# Substitutions in a nanobody against a Nudix hydrolase domain-containing protein

Our target is a Nudix hydrolase domain-containing protein from Actinomycetes: MSGKRSAGLLLYRVTDAGTEVLVGHMGGPFWAGRSRAAWSIPKGEYGPDETPEDAADREFEEEVGHPPPAGHREPLGETRQSGGKTVTVWAVEADFDPALAVPGTFTMEWPRGSGVEREFPELDRLGWFPLEDAVELLVTGQRIFLGRLALFIESREDRP

Our starting binder is this nanobody, numbered sequentially along its chain: QVQLQESGGGSVQPGGSLTLSCAASGYTDSIASMGWFRQAPGKENEGVAAIIVLDGSTTYADSVKGRFTISRDNAKDTVYLRMNSLKPEDTAIYYCASGVADEYTGEILDYWGQGTQVTVSS

Computed backbone of the complex, before any changes:
Amino acid sequence: MSGKRSAGLLLYRVTDAGTEVLVGHMGGPFWAGRSRAAWSIPKGEYGPDETPEDAADREFEEEVGHPPPAGHREPLGETRQSGGKTVTVWAVEADFDPALAVPGTFTMEWPRGSGVEREFPELDRLGWFPLEDAVELLVTGQRIFLGRLALFIESREDRP
Amino acid sequence: QVQLQESGGGSVQPGGSLTLSCAASGYTDSIASMGWFRQAPGKENEGVAAIIVLDGSTTYADSVKGRFTISRDNAKDTVYLRMNSLKPEDTAIYYCASGVADEYTGEILDYWGQGTQVTVSS
């Protein structure tokens, strides 16, 4: 069974108020003005010549326009989505200023049927959000990774 | 999981008017745009008009600007194409199309109706 494979990088930070994650609002005219279930972990497709971890770093840089922070990449595993697609995510504890982002772009025909290709940002804004807010913002197929991150952080904090 | 049903096609003389409608059913809360395409015999499919659901913005092909108006009844998930000052070159099968922002995957999906014939002849 072959399907498309994507890898993503989920930055998180632990504050006095709790854990926050960095996610991006999807760009283009179909997502404009939508807020709920319209955000994504920076991610993208990769081919057989690339490991998922390397792809996660590369796609972060492509979509965010800034190299990903250094540090330990904690695997959050993969999930299968409709159509045989898989998404694999790595977590990194880091701080990142969203104002540094220079968004990567994609092209699509707009208006539809015009034959005119236009460029749009892959992620039109980035933000840090508490986990509970991010649950509602993310496309629903990615929400599992927030639960996995929470479990990882909880297991780390239980150490004597 | 979106179905589109066009209606309102028919024959008219040059200079006449028609209004097409397209009713969406099924999982319509995810519809991000609706619009019309047309295909004349022996020609490529071309976009005619589109409306973005969330902000109401519209687009038109240059060949129909000032003559055609797209509008949407949000309560009924229905889009209309009012066609005035019709010309023989407007003769085509008109298709309703819908763009859906998939909240699960983050992808854009397209759905199409079966088409309705518009004929403009003397």

Every structure and effect we discuss comes from computation, and none is measured by experiment.

## Trial 1: leucine 54 to histidine

We begin in the binder's CDR2, changing leucine 54 to histidine. The leucine rests against Arg34, in a loop of the target. Predicted binding is improved, and this variant becomes the running best. The histidine lies against the target's Ala32 and Gly33 instead. These small residues leave their backbone accessible, which probably suits a flat, polar ring better than a purely hydrocarbon side chain.

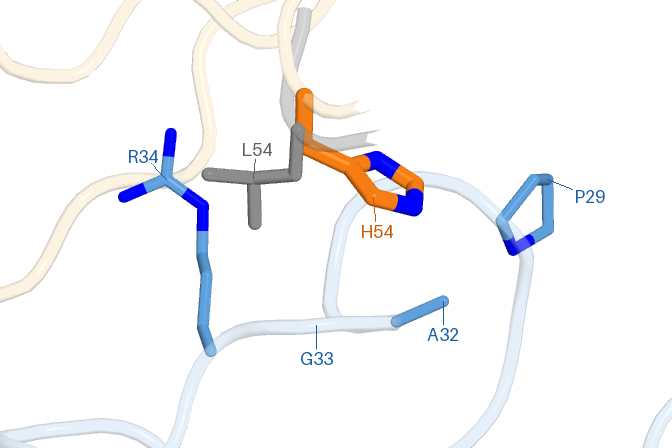
Leucine 54 to histidine, with the old side chain in gray, the new one in orange, and the target's Pro29, Ala32, Gly33 and Arg34 in blue. Throughout, dashed lines are the polar contacts of just the one model drawn; a bond that most other predictions lack is treated as absent in the text.

## Trial 2: valine 53 to threonine

Next door in CDR2, we change valine 53 to threonine. The valine has no consistent contact with the target. Predicted binding is essentially unchanged, so we keep the running best. Threonine finds no partner either, and swapping a methyl for a hydroxyl here seems to matter little. Elsewhere, the binder's Ala101 loses touch with the target's Phe30, at no evident cost.

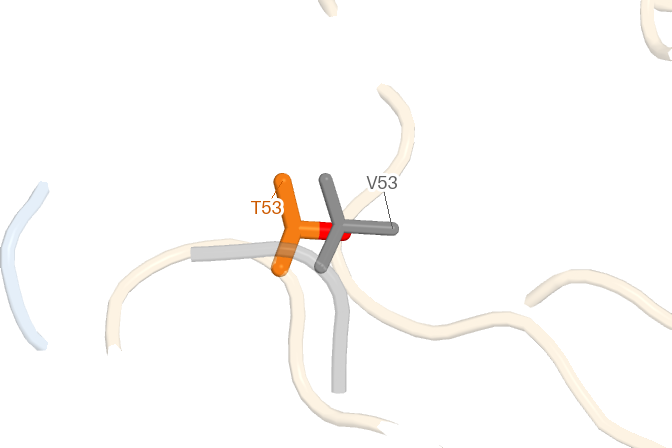
Valine 53 to threonine, with no target residue near enough to draw.

## Trial 3: isoleucine 52 to glutamine

Still in CDR2, take isoleucine 52 to glutamine. The isoleucine sits against the target's Trp110. This variant comes out behind in the prediction, and we set it aside. Glutamine still reaches that tryptophan, and it also touches the target's Pro29 and hydrogen bonds to its backbone, while binder Ala101 leaves target Phe30. Why doesn't the new bond pay off? Plausibly, burying an amide beside an aromatic ring costs more than the bond returns.

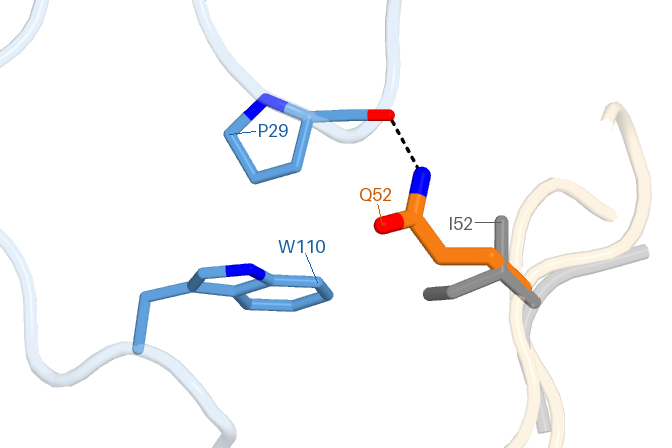
Isoleucine 52 to glutamine, beside the target's Pro29 and Trp110.

## Trial 4: serine 30 to alanine

Now to CDR1, and serine 30 to alanine. The serine hydrogen bonds through its backbone to the target's Arg34. The prediction shows no real difference, and the running best stands. Alanine only brushes Arg34. The binder's Ala101 and Glu107 also stop packing against the target's Phe30 and Lys85, respectively. Apparently neither the serine's hydroxyl nor its bond to the arginine contributes much.

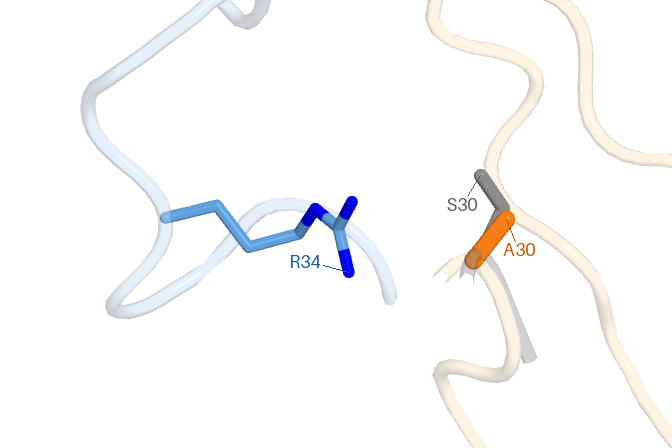
Serine 30 to alanine, near the target's Arg34.

## Trial 5: glycine 106 to serine

In CDR3, we change glycine 106 to serine. The glycine makes glancing contact with the target's Met26, Trp31 and Val139. Predicted binding is sharply reduced, and we keep the glycine. The variant cannot be placed reliably on the target, so we have no new contacts to read. Perhaps there is no room for a side chain, or perhaps the loop needs a backbone conformation that glycine adopts most easily.

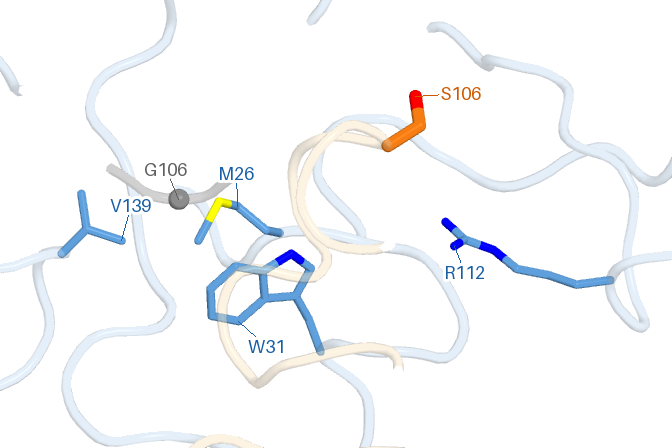
Glycine 106 to serine, laid onto the earlier design's pose beside the target's Met26, Trp31, Arg112 and Val139.

## Trial 6: aspartate 110 to tryptophan

Further along CDR3 comes aspartate 110 to tryptophan. The aspartate forms a salt bridge with the target's Arg112. The variant comes out about level in the prediction and is not carried forward.

Yet the contacts change considerably. The new ring lies against the target's Phe30 and Trp110. The binder's Ser33 and Ala50 also meet that target tryptophan, binder Gly47 gains a backbone hydrogen bond with target Arg112, and binder Ala101 parts from target Phe30. The added packing may simply offset the lost salt bridge.

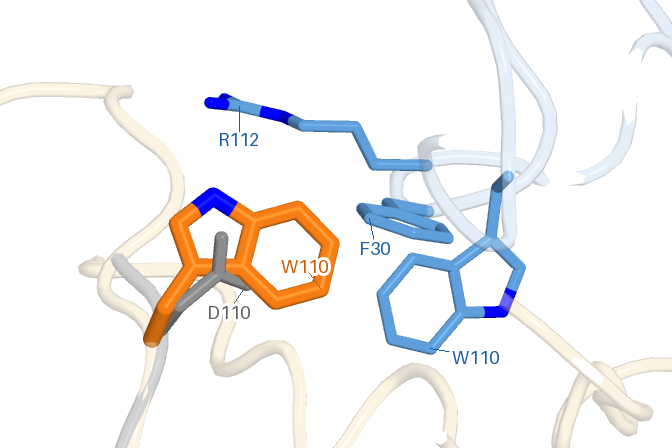
Aspartate 110 to tryptophan in the binder, with the target's Phe30, Trp110 and Arg112.

## Trial 7: tyrosine 104 to aspartate

Consider tyrosine 104 to aspartate, also in CDR3. The tyrosine covers the target's Gln81, on a strand, and Thr140 and Gly141, in a helix, and its backbone hydrogen bonds to that of Gly141. Predicted binding holds steady, so the tyrosine stays.

Aspartate keeps the backbone bond and adds hydrogen bonds to the target's Ser82, Thr140 and the Gly141 backbone. Binder Ala101 again slips off target Phe30. This polar patch seems to accept hydrogen bonding about as readily as packing from a ring.

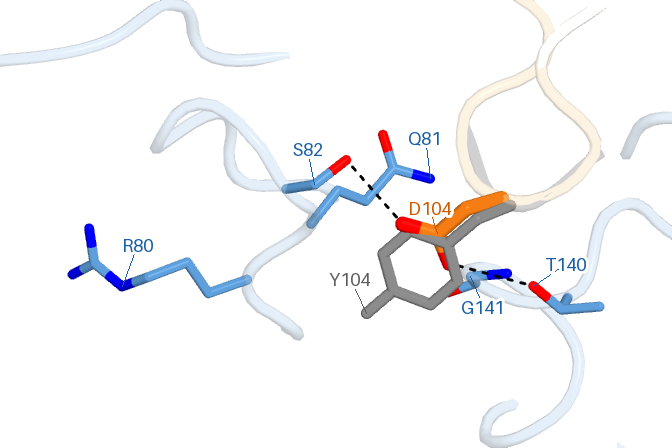
Tyrosine 104 to aspartate, among the target's Arg80, Gln81, Ser82, Thr140 and Gly141.

## Trial 8: aspartate 29 to glutamine

Back in CDR1, we try aspartate 29 to glutamine. The aspartate just grazes the target's Arg34. There is no appreciable change in predicted binding, and we retain the running best. Glutamine grazes the same arginine. The negative charge forms no salt bridge in this pose, which likely explains why removing it matters so little.

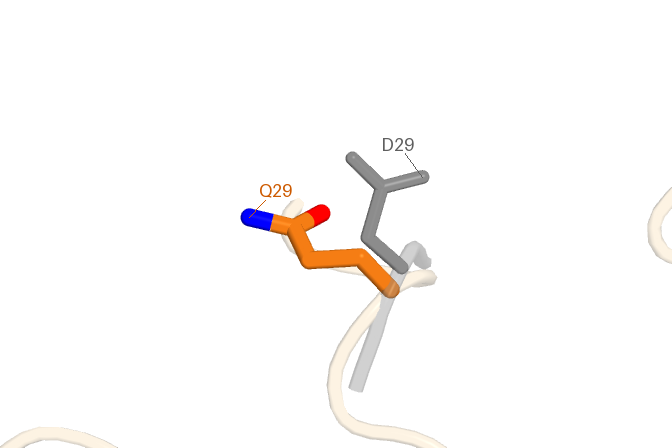
Aspartate 29 to glutamine, with no target residue close enough to be shown.

## Trial 9: glycine 106 to proline

We return to CDR3 for glycine 106 to proline. Recall that the glycine sits lightly against the target's Met26, Trp31 and Val139. This substitution is predicted to destabilize the complex severely, and we discard it. No dependable binding arrangement emerges. Proline both adds bulk and restricts the backbone, so either explanation we offered for serine could apply.

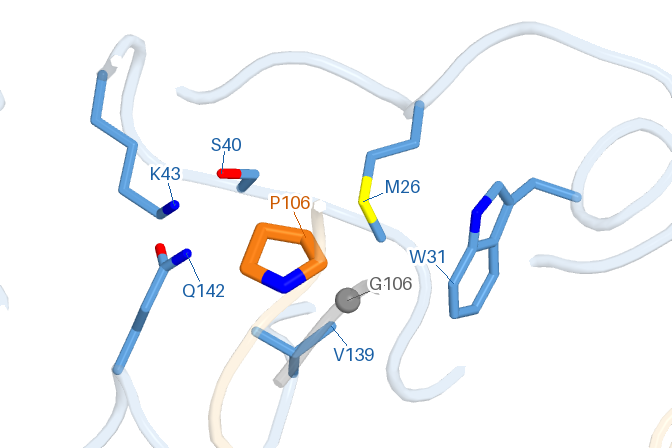
Glycine 106 to proline, with the target's Met26, Trp31, Ser40, Lys43, Val139 and Gln142.

## Trial 10: alanine 32 to aspartate

In CDR1, we change alanine 32 to aspartate. The alanine nestles against the target's Phe30. Predicted binding is reduced, so we keep the alanine.

Aspartate still touches Phe30 and gains a salt bridge with the target's Arg34. But binder His54 loses its packing against target Ala32, and binder Ala101 loses its contact with target Arg34. A charge beside a phenyl ring, together with those disturbed neighbors, probably outweighs the new ion pair.

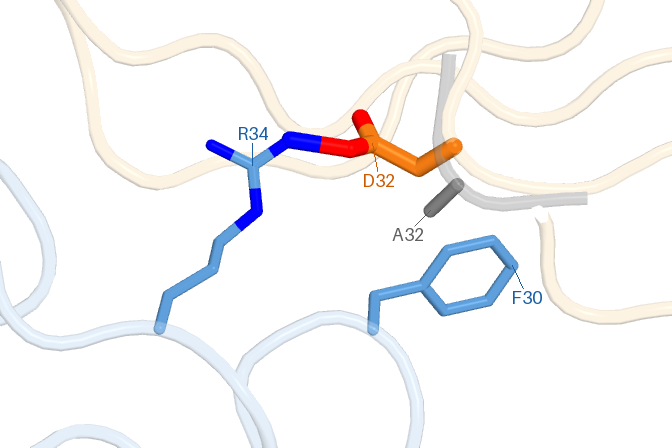
Alanine 32 to aspartate in the binder, beside the target's Phe30 and Arg34.

## Trial 11: isoleucine 31 to glycine

One position earlier in CDR1, take isoleucine 31 to glycine. The isoleucine's backbone hydrogen bonds to the target's Arg34. The variant falls behind in the prediction and is dropped.

The binder shifts on the target, leaving the glycine only skimming target residues Pro29 through Ala32. Binder Asp29 gains a salt bridge with target Arg34, and binder Ser33 and Phe37 meet target Trp110 and Pro111, respectively. Meanwhile, binder Ile52 leaves target Trp110, and binder Ala101 leaves target Phe30 and Arg34. The isoleucine side chain may help hold CDR1 in shape, a job glycine does poorly.

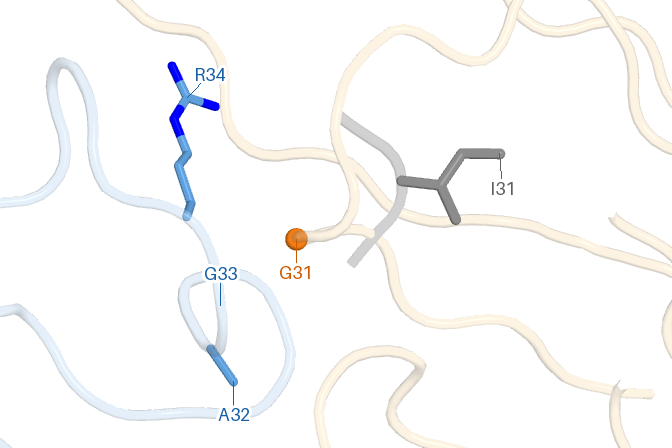
Isoleucine 31 to glycine, with the old binder laid onto the new pose near the target's Ala32, Gly33 and Arg34.

## Trial 12: glutamate 103 to alanine

Now for glutamate 103 to alanine, in CDR3. The glutamate forms salt bridges with the target's Arg34 and Arg36, touches its Ala37, and makes a backbone-to-backbone hydrogen bond with its Thr140. Predicted binding is about the same, and the running best remains. Alanine preserves only the backbone bond. Those salt bridges may be worth little because water competes well for charged groups on a protein's surface.

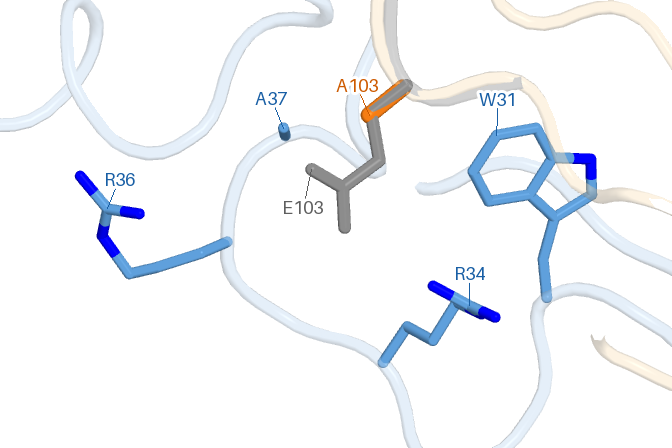
Glutamate 103 to alanine, with the target's Trp31, Arg34, Arg36 and Ala37.

## Trial 13: alanine 101 to aspartate

Staying in CDR3, we change alanine 101 to aspartate. The alanine is tucked against the target's Phe30, Trp31 and Arg34. The prediction puts this variant far behind, and we leave it out. Its position on the target becomes uncertain. Despite the nearby arginine, a larger, charged side chain is probably hard to bury against those aromatic rings.

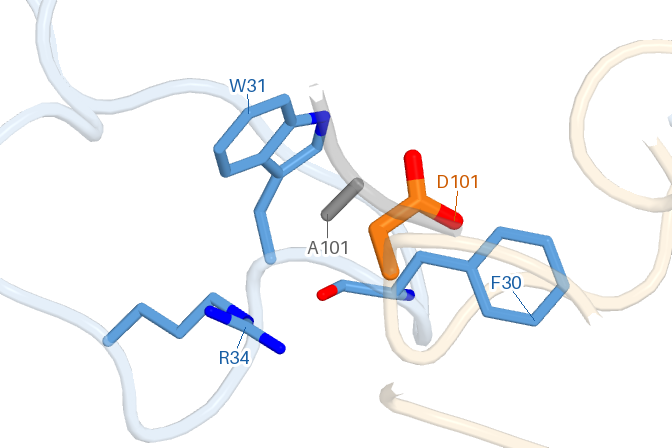
Alanine 101 to aspartate, laid onto the earlier design's pose beside the target's Phe30, Trp31 and Arg34.

## Trial 14: glycine 106 to tryptophan

Here we take glycine 106 to tryptophan, at the CDR3 position that lightly meets the target's Met26, Trp31 and Val139. Predicted binding drops steeply, and the glycine stays. We get no trustworthy model of the complex. Since even serine is poorly tolerated, the size of the ring need not be the whole explanation.

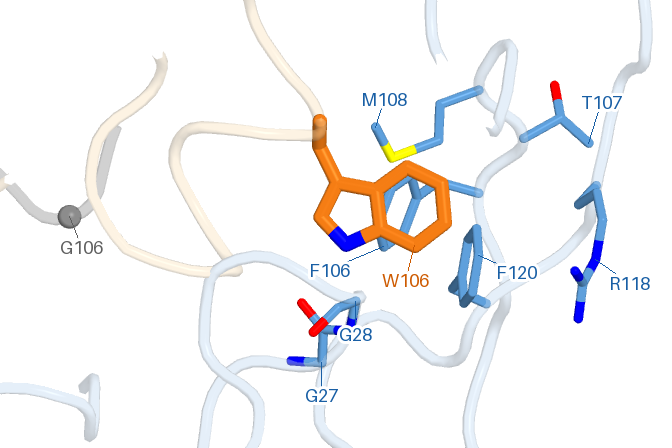
Glycine 106 to tryptophan, laid onto the earlier design's pose among the target's Gly27, Gly28, Phe106, Thr107, Met108, Arg118 and Phe120.

## Trial 15: glycine 106 to isoleucine

What about glycine 106 to isoleucine? The glycine's faint contacts, the target's Met26, Trp31 and Val139, are all hydrophobic. The substitution is predicted to destabilize the complex greatly and is not kept. Again the binder has no well-defined placement. Polar, cyclic, aromatic and aliphatic replacements all fare alike, suggesting a need for glycine's tiny size or its backbone freedom.

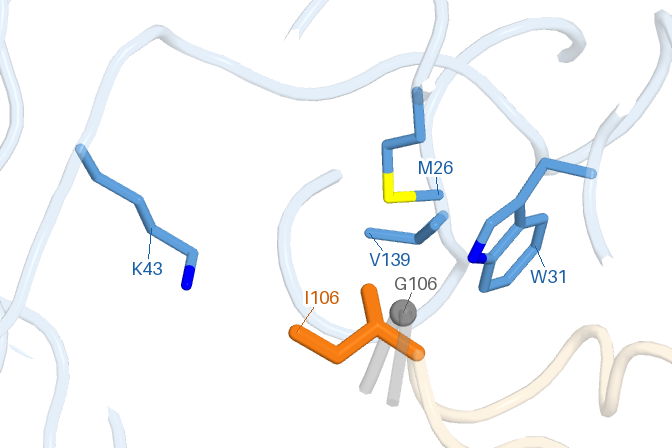
Glycine 106 to isoleucine, with the target's Met26, Trp31, Lys43 and Val139.

## Trial 16: aspartate 102 to tyrosine

Elsewhere in CDR3, we change aspartate 102 to tyrosine. The aspartate makes only slight contact with the target's Trp31. Predicted binding is greatly reduced, so the running best is unchanged. No credible complex emerges, and so faint an original contact does not explain the loss. The aspartate might support the loop's shape, or the tyrosine might not fit.

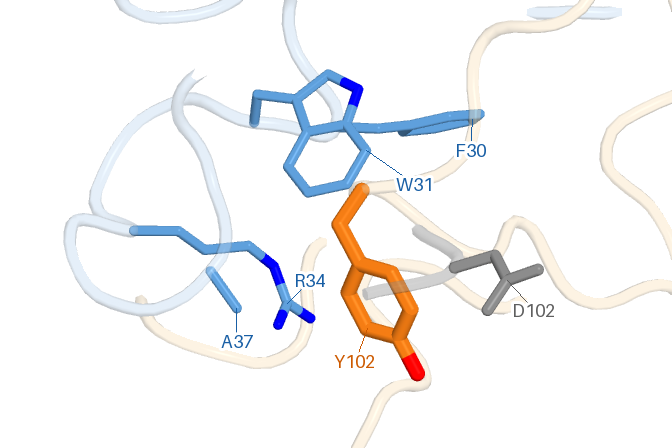
Aspartate 102 to tyrosine, laid onto the earlier design's pose near the target's Phe30, Trp31, Arg34 and Ala37.

## Trial 17: glycine 99 to valine

Near the start of CDR3, we change glycine 99 to valine. The glycine scarcely reaches the target's Phe30. This variant comes out far ahead in the prediction and becomes the running best.

Valine presses against the target's Phe30 and Arg112. Binder Ile52 now meets Phe30 as well, while binder Ala101 releases it. The branched hydrocarbon likely fills a gap beside the phenyl ring, and it may also steady the base of the loop.

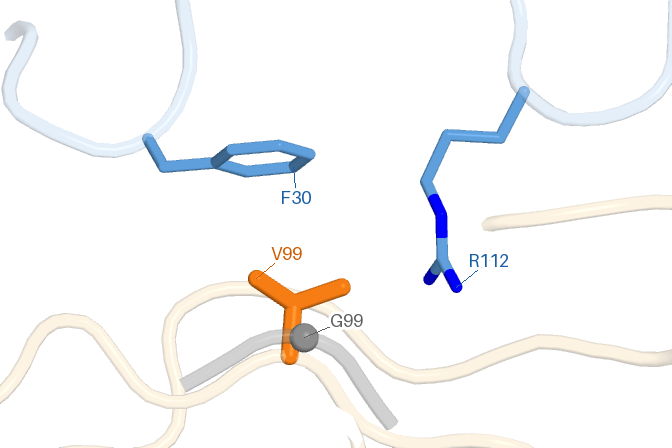
Glycine 99 to valine, with the target's Phe30 and Arg112.

## What the predictions favor against this target

The best design overall carries leucine 54 to histidine and glycine 99 to valine, and its predicted binding is greatly improved over the start. Here is its sequence: QVQLQESGGGSVQPGGSLTLSCAASGYTDSIASMGWFRQAPGKENEGVAAIIVHDGSTTYADSVKGRFTISRDNAKDTVYLRMNSLKPEDTAIYYCASVVADEYTGEILDYWGQGTQVTVSS

This interface is modelled with confidence, and in it the binder's His54 also hydrogen bonds to the backbone of the target's Ala32.

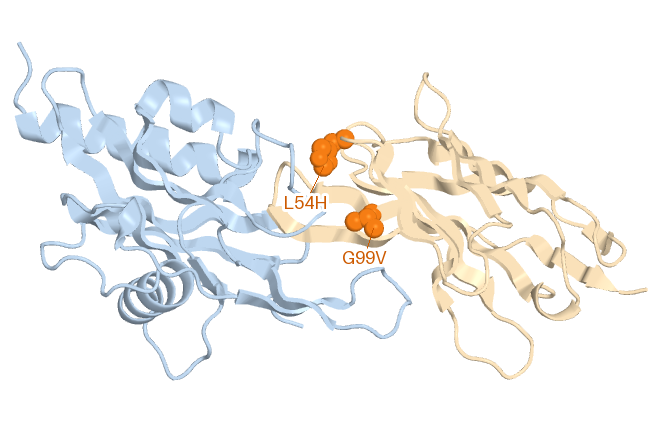
The whole final complex, with the target in pale blue, the binder in pale orange, and the side chains that differ from the start as orange spheres.

So what does this target want? Above all, the predictions favor snug, uncharged packing around its Phe30 and Trp31. On the binder, that means valine at 99, isoleucine at 52, which also covers the target's Trp110, and small alanines at 32 and 101. Histidine suits position 54, beside the accessible loop backbone. Binder Ile108 also meets Phe30 and Trp31, and binder Phe37, Gly47 and Thr59 hold the target's loop from Pro111 to Gly113, though these positions are untested.

The predictions also favor keeping the binder's Ile31, Asp102 and Gly106, possibly for loop shape or fit. There is more freedom at binder positions 29, 30, 53, 103, 104 and 110, although the variants at 103 and 104 both preserve backbone bonds to the target's helix at Thr140 and Gly141.

What the predictions advise us to avoid is a side chain at binder position 106, tyrosine at 102, glycine at 31, and polar or charged groups at 32, 52 and 101 against the target's aromatic rings, even where they offer a new hydrogen bond or salt bridge.